The target was a SnoaL-like domain-containing protein.

Target sequence: MTTQTSARELAETYFRAWEAGDFDTMRGLLADDVDFVGALGTARGTEEALAGLRGLGKVLEKIDVKVRVAEGDEVITWFDLCTAVAPPAPTANWMHVAHGKIARIRVTFDPRGLLEGFAKSS

Starting binder sequence: SKKEEFKKYLKEYIEYLKNPEFDELMKELHEAAEKAKSGSDEDMREVARLADELLKYRQPFQERSNMNVEQIVDILLQ

The two are predicted to dock like this:
């Protein structure tokens, strides 16, 4: 695995690793000071970001990528977030790459389905 | 308890998102993402703009919650 690849390739590896539960690979993709903002919460730094991804990973079933667009150091992935607790959630993931690492991640989806699904399982 | 307090904030968040503007922005995001299949920089920027706008709807929780995503999921799965 290389960490010196294009932003598109870094994003592809990120999603493949997350779907496979391969957090060691994901750790290698993230900048030490990665800044993560998502619909459910935020994280700063590699370990906080991984903790959140592991948490959602407990219910993750599939990442169904529909569109990936990359320009320079920016990449956006449009996908269905498929979980055990809710209908698929159309999601935008926007990454900025710096120094060969994913430095900024923004994740946007309508959280109501997941939040309601979690409430029913509790 | 923290769990009960968190459930109260979740109900408020869900109720806050019952908002025609939020629904419209989600629809626009979906439409913009479909257009971005062509790979153009302009279409990519529109998806990014809409995504950023939608993330502002998390701001009330950002100020009232100090839990990270792992803690949130753990509470919800209990």
């Amino acid at each position: 695995m290389t960490t010196q690849t294009s932003a598109r390739e870094l994003a592809e590896t990120y999603f493949r690793a997350w779907e496979a539960g391969d957090f060691d690979t994901m750790r290698g993709l993230l900048a030490d000071d990665v800044d993560f903002v998502g619909a459910l919460g935020t994280a700063r730094g590699t370990e906080e970001a991984l903790a959140g991804l592991r948490g959602l990973g407990k219910v993750l079933e599939k990442i169904d990528v529909k569109v990936r667009v990359a320009e320079g150091d920016e990449v956006i992935t449009w996908f269905d977030l498929c979980t055990a607790v809710a209908p698929p959630a159309p999601t935008a993931n926007w990454m900025h790459v710096a120094h060969g690492k994913i430095a900024r991640i923004r994740v946007t989806f309508d959280p109501r389905g997941l939040l309601e699904g979690f409430a029913k399982s509790s | 308890s923290k769990k009960e307090e968190f459930k109260k904030y979740l109900k408020e968040y869900i109720e806050y998102l019952k908002n025609p503007e939020f629904d419209e922005l989600m629809k626009e995001l979906h439409e913009a993402a479909e257009k971005a299949k062509s790979g153009s920089d302009e279409d990519m920027r529109e998806v990014a703009r809409l995504a950023d706008e939608l993330l502002k709807y998390r701001q009330p929780f950002q100020e009232r919650s100090n839990m990270n995503v792992e803690q949130i999921v753990d509470i919800l799965l209990q």

All structures and binding outcomes described here were predicted by a model, not measured.

## Mutant 1: position 33

The starting binder served as the baseline, the design to beat. The first mutant had serine in place of Ala33, which rested against the target's Trp78. Predicted binding was greatly reduced, and the model could not place the binder with confidence. A hydroxyl group may have been costly to bury against the aromatic ring.

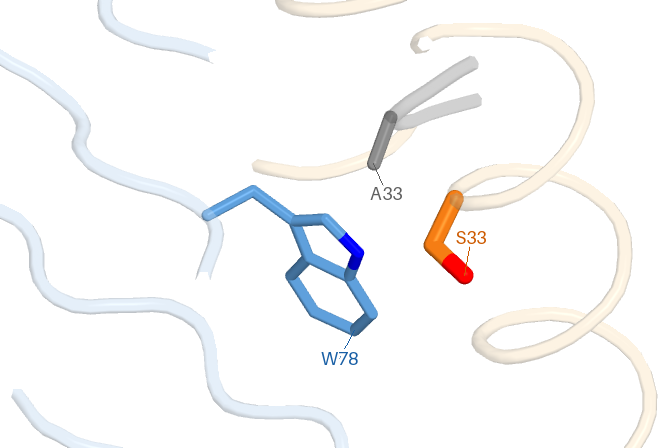
Serine (orange) in place of binder Ala33 (gray), with the target's Trp78 (blue). Only one of the repeated predictions is pictured each time, with dashes for its possible hydrogen bonds; some don't hold up in repeat predictions, and the text doesn't count them.

## Mutant 2: position 58

Lysine was tried in place of Arg58, a helix 3 residue lying against the target's Ala39, Leu40 and Gly41. The modelled interaction became much weaker, with no reliable bound arrangement. Since the charge was preserved, arginine's reach or its flat guanidinium group probably mattered.

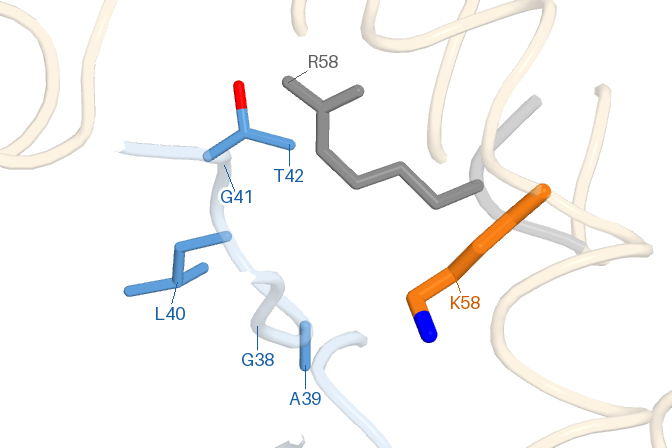
Lysine in place of binder Arg58, beside target residues Gly38 to Thr42.

## Mutant 3: position 17

This mutant carried methionine in place of Leu17, which touched the target's Pro111 and Arg112 and made a backbone hydrogen bond to the latter. By the model, it was far less likely to bind. Its placement was uncertain, but leucine's branched shape may have fitted better than a flexible, unbranched chain.

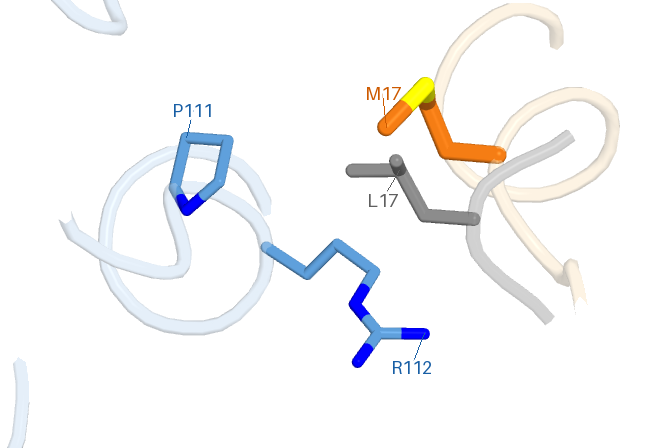
Methionine in place of binder Leu17, with the target's Pro111 and Arg112.

## Mutant 4: position 23

Asparagine was put in place of Asp23, which formed a salt bridge with the target's Arg112. Predicted binding was essentially unchanged, and the baseline was retained. The amide made a hydrogen bond to the same arginine, suggesting that a neutral polar partner was sufficient.

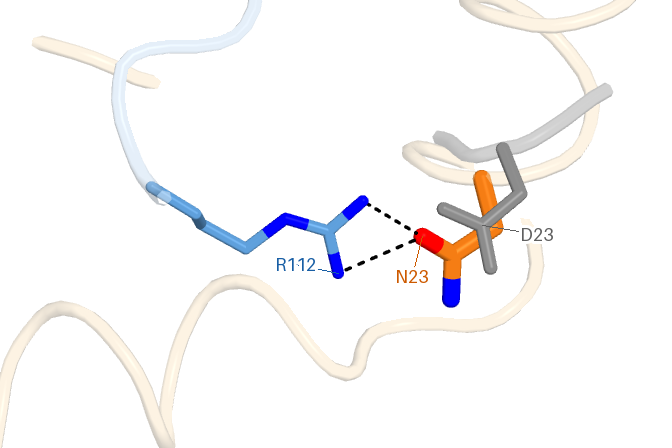
Asparagine in place of binder Asp23, with the target's Arg112.

## Mutant 5: positions 14 and 29

Two substitutions came together: lysine in place of Ile14, which contacted the target's Leu115 and Glu116, and valine in place of Leu29, which contacted its Trp78. The mutant was expected to be a much weaker binder, and no trustworthy complex emerged. Either the added charge or the shortened side chain could have spoiled nonpolar packing.

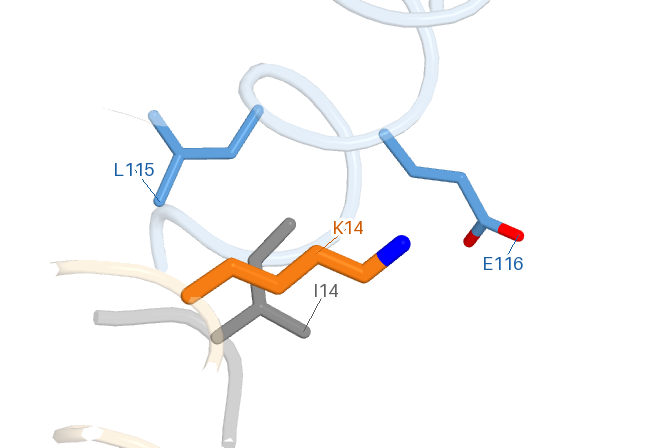
Lysine in place of binder Ile14, with the target's Leu115 and Glu116.

## Mutant 6: position 17

Here glutamate stood in place of Leu17, the neighbour of the target's Pro111 and Arg112. Predicted binding fell sharply, leaving the binder's position unresolved. Although glutamate can pair with arginine, this result and the one for methionine suggested a need for both leucine's shape and its nonpolar character.

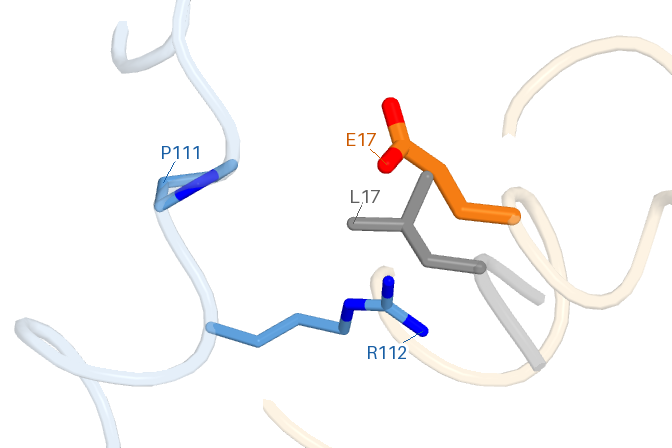
Glutamate in place of binder Leu17, with the target's Pro111 and Arg112.

## Mutant 7: position 33

Leucine was introduced in place of Ala33, opposite the target's Trp78. The modelled interaction became weaker. Leucine still touched the ring, but contacts with the target's Ala70 and Glu71 were lost, as was binder Leu17's backbone hydrogen bond. The extra bulk may have shifted the binder.

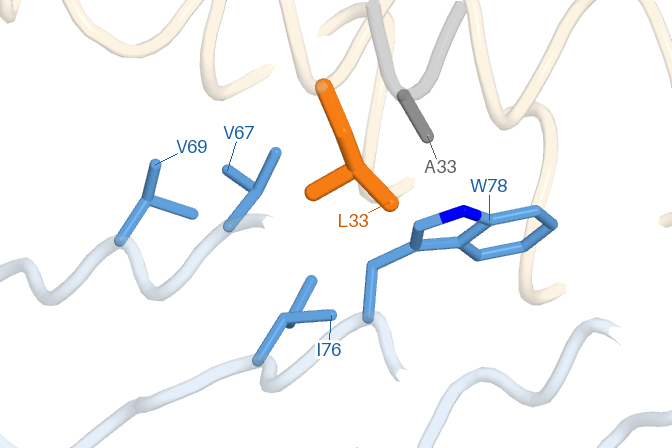
Leucine in place of binder Ala33, with the target's Val67, Val69, Ile76 and Trp78.

## Mutant 8: position 48

This mutant had arginine in place of Ala48, which sat against the target's Trp94. The substitution was expected to reduce affinity. The complex was too uncertain for its contacts to be read, though a long, charged chain plausibly fitted poorly where a methyl group had been.

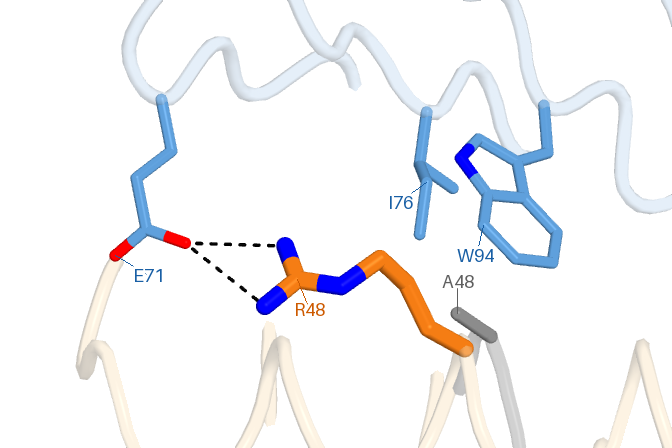
Arginine in place of binder Ala48, with the target's Glu71, Ile76 and Trp94.

## Mutant 9: position 37

Leucine was tried in place of Lys37, a helix 2 residue touching Val67 on a target strand. Predicted binding improved, and this mutant became the baseline. Leu37 contacted both Val67 and Lys66 of the target, although a few contacts elsewhere lapsed. A nonpolar chain probably suited the valine and may have avoided repulsion from the target's lysine.

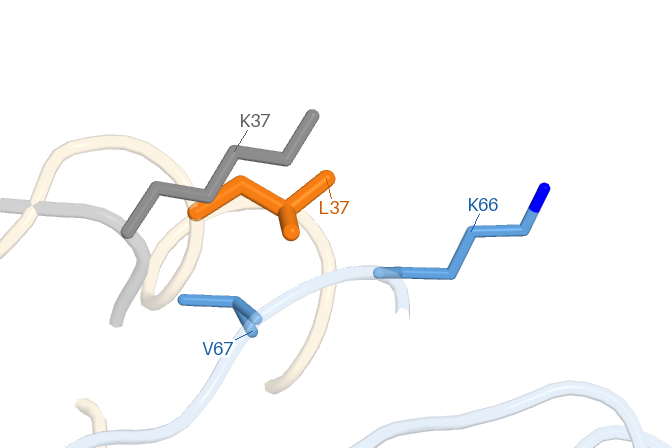
Leucine in place of binder Lys37, with the target's Lys66 and Val67.

## Mutant 10: position 41

Lysine was put in place of Asp41, whose negative charge lay close to that of the target's Glu71. The modelled interaction grew stronger, and Lys41 joined Leu37 in the baseline. The lysine lay against the target's Val69 and Glu71 without a salt bridge, so relief of repulsion was a likely explanation. Elsewhere, binder Gln62 gained a hydrogen bond to the backbone of target Thr42, while Leu37 lost touch with target Lys66.

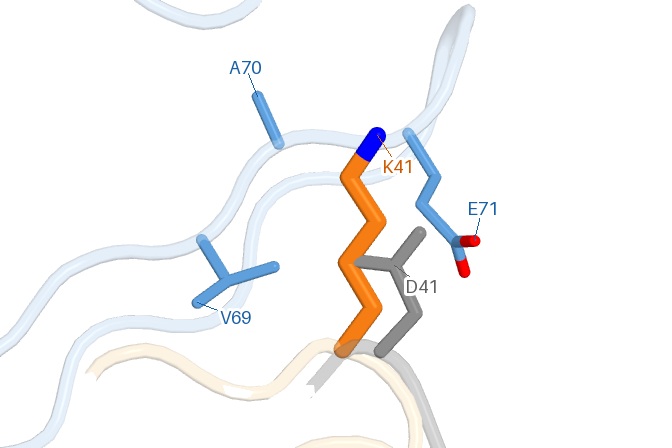
Lysine in place of binder Asp41, with the target's Val69, Ala70 and Glu71.

## Mutant 11: position 7

The next mutant carried arginine in place of Lys7, which touched the target's Ala119 and hydrogen-bonded to the backbone of its Ser121. It was about as likely to bind, by the model, and was not adopted. Arginine bonded to target Ser122 instead, apparently an even exchange.

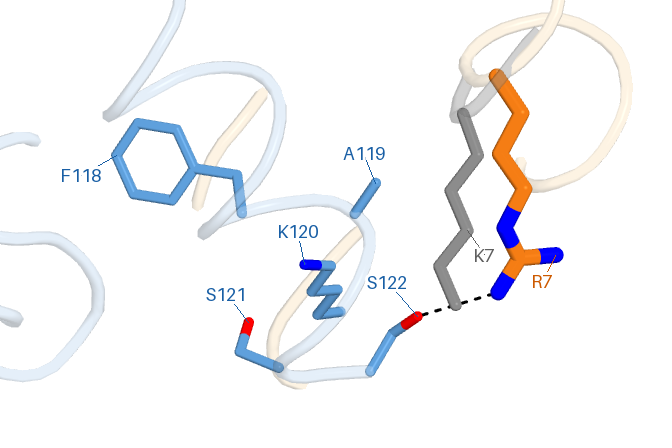
Arginine in place of binder Lys7, beside target residues Phe118 to Ser122.

## Mutant 12: position 10

Lysine was introduced in place of Leu10, then in contact with the target's Phe118 and Ala119. Predicted binding stayed about level, so leucine was kept. The lysine lay along the target's Leu115 and formed a salt bridge with its Glu116, while binder Phe6 and Tyr9 also reached Leu115. These gains may have offset the lost packing.

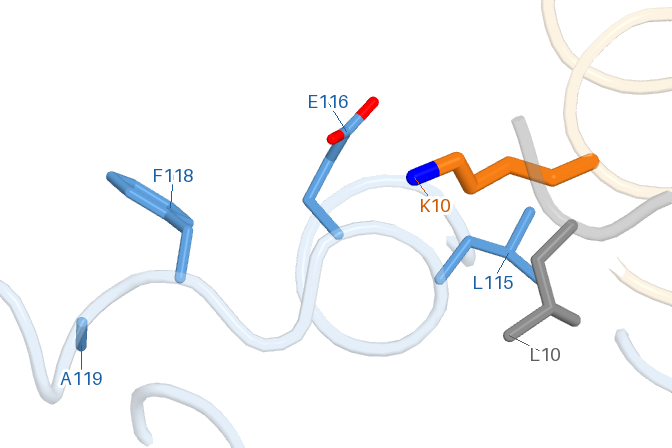
Lysine in place of binder Leu10, with the target's Leu115, Glu116, Phe118 and Ala119.

## Mutant 13: position 33

Phenylalanine stood in place of Ala33, against the target's Trp78. A much weaker binder was predicted. The new ring touched both Trp78 and Ala92 of the target, but binder Leu29 lost its hold on Trp78, and binder His30 parted from target Pro90. Taken with serine and leucine, this suggested that the position needed a side chain both small and nonpolar.

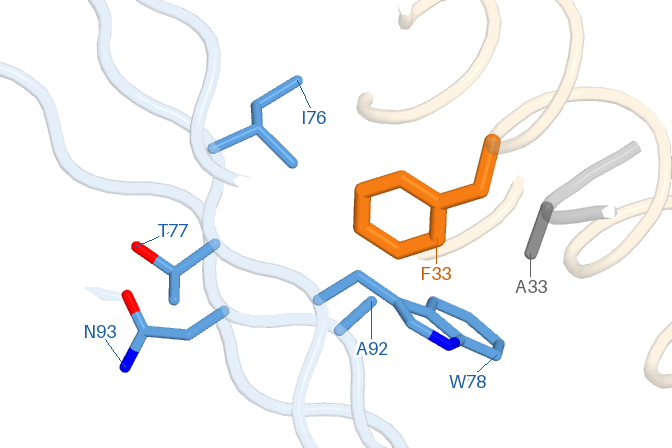
Phenylalanine in place of binder Ala33, with target residues including Ile76, Trp78 and Ala92.

## Mutant 14: positions 61 and 76

This mutant combined isoleucine in place of Phe61, which had no persistent target contact, with alanine in place of Leu76, which touched the target's Phe118. The pair was expected to enhance affinity, and both entered the baseline. Ile61 likewise made no lasting contact, and Ala76 still met Phe118. Binder Phe6 now reached that ring too, and binder Gln62 hydrogen-bonded to the target backbone at Gly38 and Ala39, although some packing on target Thr108 was lost. The smaller side chains may have let the helices settle differently, but neither substitution could be credited alone.

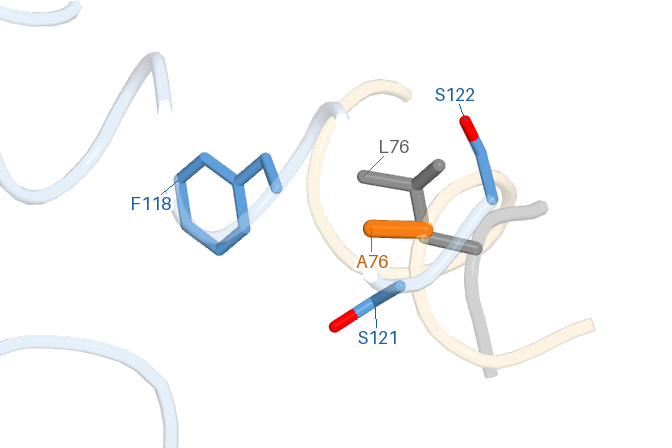
Alanine in place of binder Leu76, with the target's Phe118, Ser121 and Ser122.

## Mutant 15: position 26

Valine was tried in place of Met26, which leaned on Asp110 in a target loop. Predicted binding was reduced. Valine kept that contact, but the binder lost others with the target's Val37, Thr77 and Trp94. A shorter, beta-branched residue, less favorable in a helix, may have altered how the binder sat.

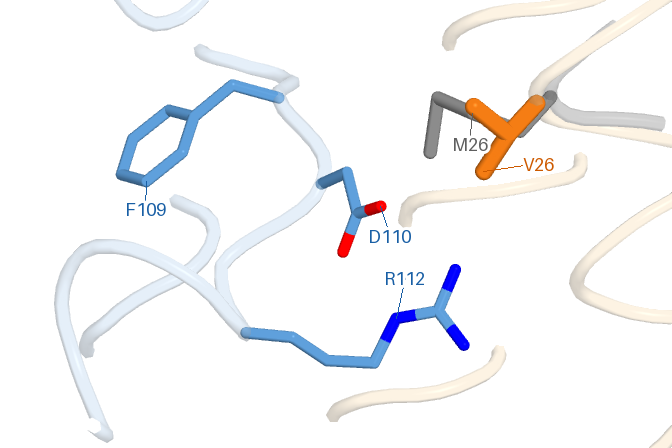
Valine in place of binder Met26, with the target's Phe109, Asp110 and Arg112.

## Mutant 16: positions 51 and 76

Serine in place of Ala51 accompanied glutamate in place of Ala76. Ala51 touched the target's Thr108 and made a backbone hydrogen bond to it, while Ala76 touched the target's Phe118. The modelled interaction became far weaker. Those contacts all survived, and serine even added a hydrogen bond to Thr108. Stripping water from either new polar group could have been costly, but the two effects were not separated.

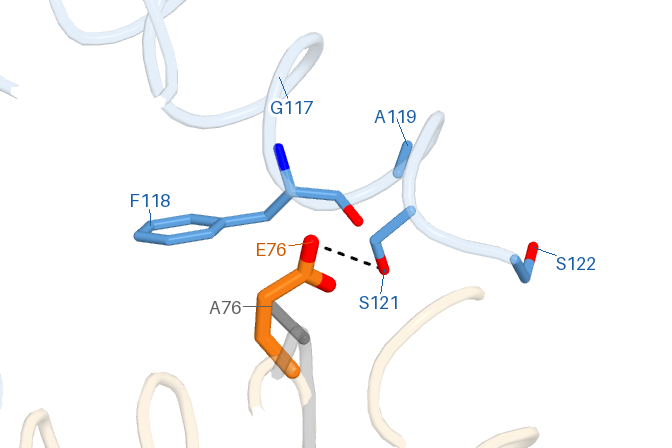
Glutamate in place of binder Ala76, with target residues including Phe118, Ser121 and Ser122.

## Mutant 17: position 6

Glutamine was put in place of Phe6, which lay against the target's Phe118 and Ser122. By the model, binding became much less likely. Glutamine found no stable partner on the target, suggesting that packing between the two aromatic rings had been important.

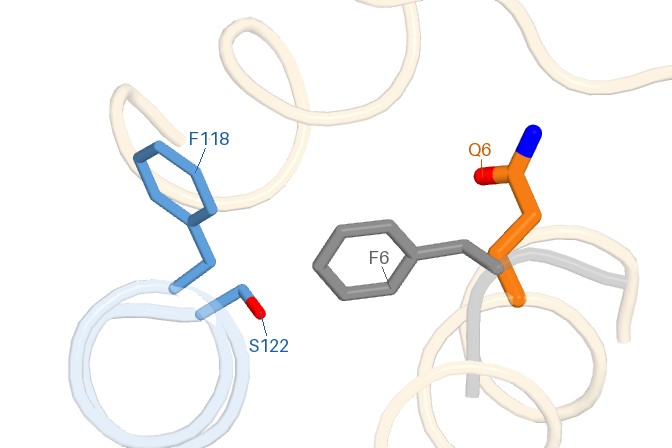
Glutamine in place of binder Phe6, with the target's Phe118 and Ser122.

## Mutant 18: position 44

This mutant had tryptophan in place of Met44, which nestled among the target's Val67, Val69, Ile76 and Thr77. A large loss of affinity was predicted. Tryptophan exchanged the Thr77 contact for one with target Trp78, and binder Lys41 lost contact with target Glu71. The rigid ring probably followed the strand surface less well than flexible methionine.

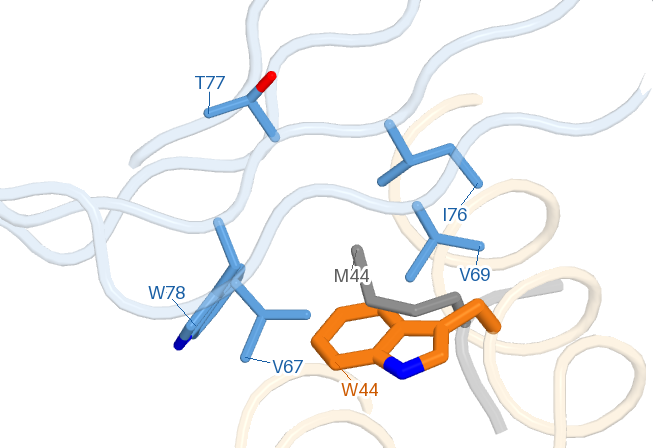
Tryptophan in place of binder Met44, with the target's Val67, Val69, Ile76, Thr77 and Trp78.

## Mutant 19: position 22

Glutamate was introduced in place of Phe22, which rested on the target's Arg112. The mutant was expected to be a weaker binder. Its carboxylate lay near the target's Asp110, and binder Leu17 lost its backbone hydrogen bond to Arg112. Charge repulsion and the loss of aromatic packing probably both contributed.

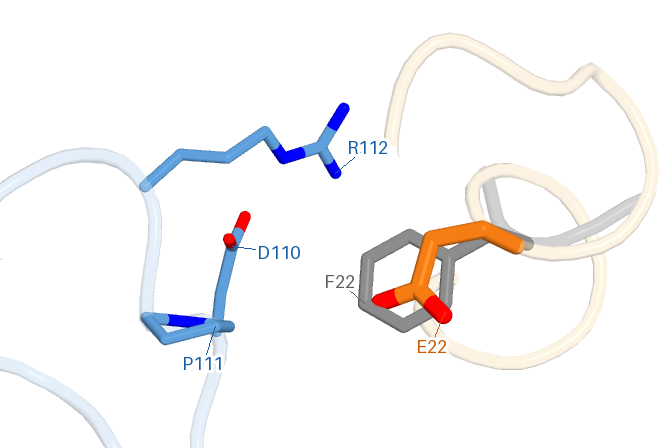
Glutamate in place of binder Phe22, with the target's Asp110, Pro111 and Arg112.

## What the predictions favored

The best design was mutant 14, with leucine in place of Lys37, lysine in place of Asp41, isoleucine in place of Phe61 and alanine in place of Leu76. Its predicted binding was far stronger than that of the starting binder, and its interface was modelled with confidence.

Final binder sequence: SKKEEFKKYLKEYIEYLKNPEFDELMKELHEAAEKALSGSKEDMREVARLADELLKYRQPIQERSNMNVEQIVDIALQ

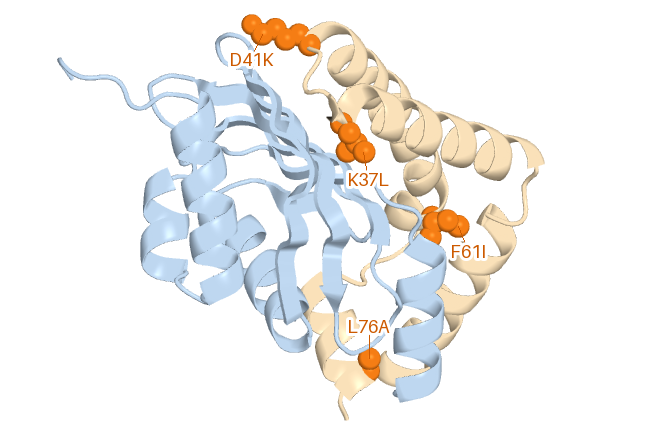
The final complex, with the target pale blue, the binder pale orange and the side chains that differ from the start as orange spheres.

Along the target's strands, the predictions favored nonpolar binder residues of closely matched size: alanine at 33 against Trp78, alanine at 48 against Trp94, and methionine at 44 among Val67, Val69 and Ile76. Leucine was preferred to lysine at 37, although its contacts did not persist in the final complex, and lysine to aspartate at 41, near the target's Glu71.

Across the target's stretch from Asp110 to Phe118, the model favored phenylalanine at binder positions 6 and 22, leucine at 17 and methionine at 26. Near the target's Val37 to Gly41, it preferred arginine to lysine at binder position 58. Binder positions 7, 10 and 23 tolerated the polar replacements tried, while support for Ile14, Leu29, Ala51, Ile61 and Ala76 in the binder came only from paired substitutions.

The predictions argued against extra bulk at binder positions 33, 44 and 48, polar replacements at 6, 17 and 33, and negative charge beside the target's Glu71 or Asp110.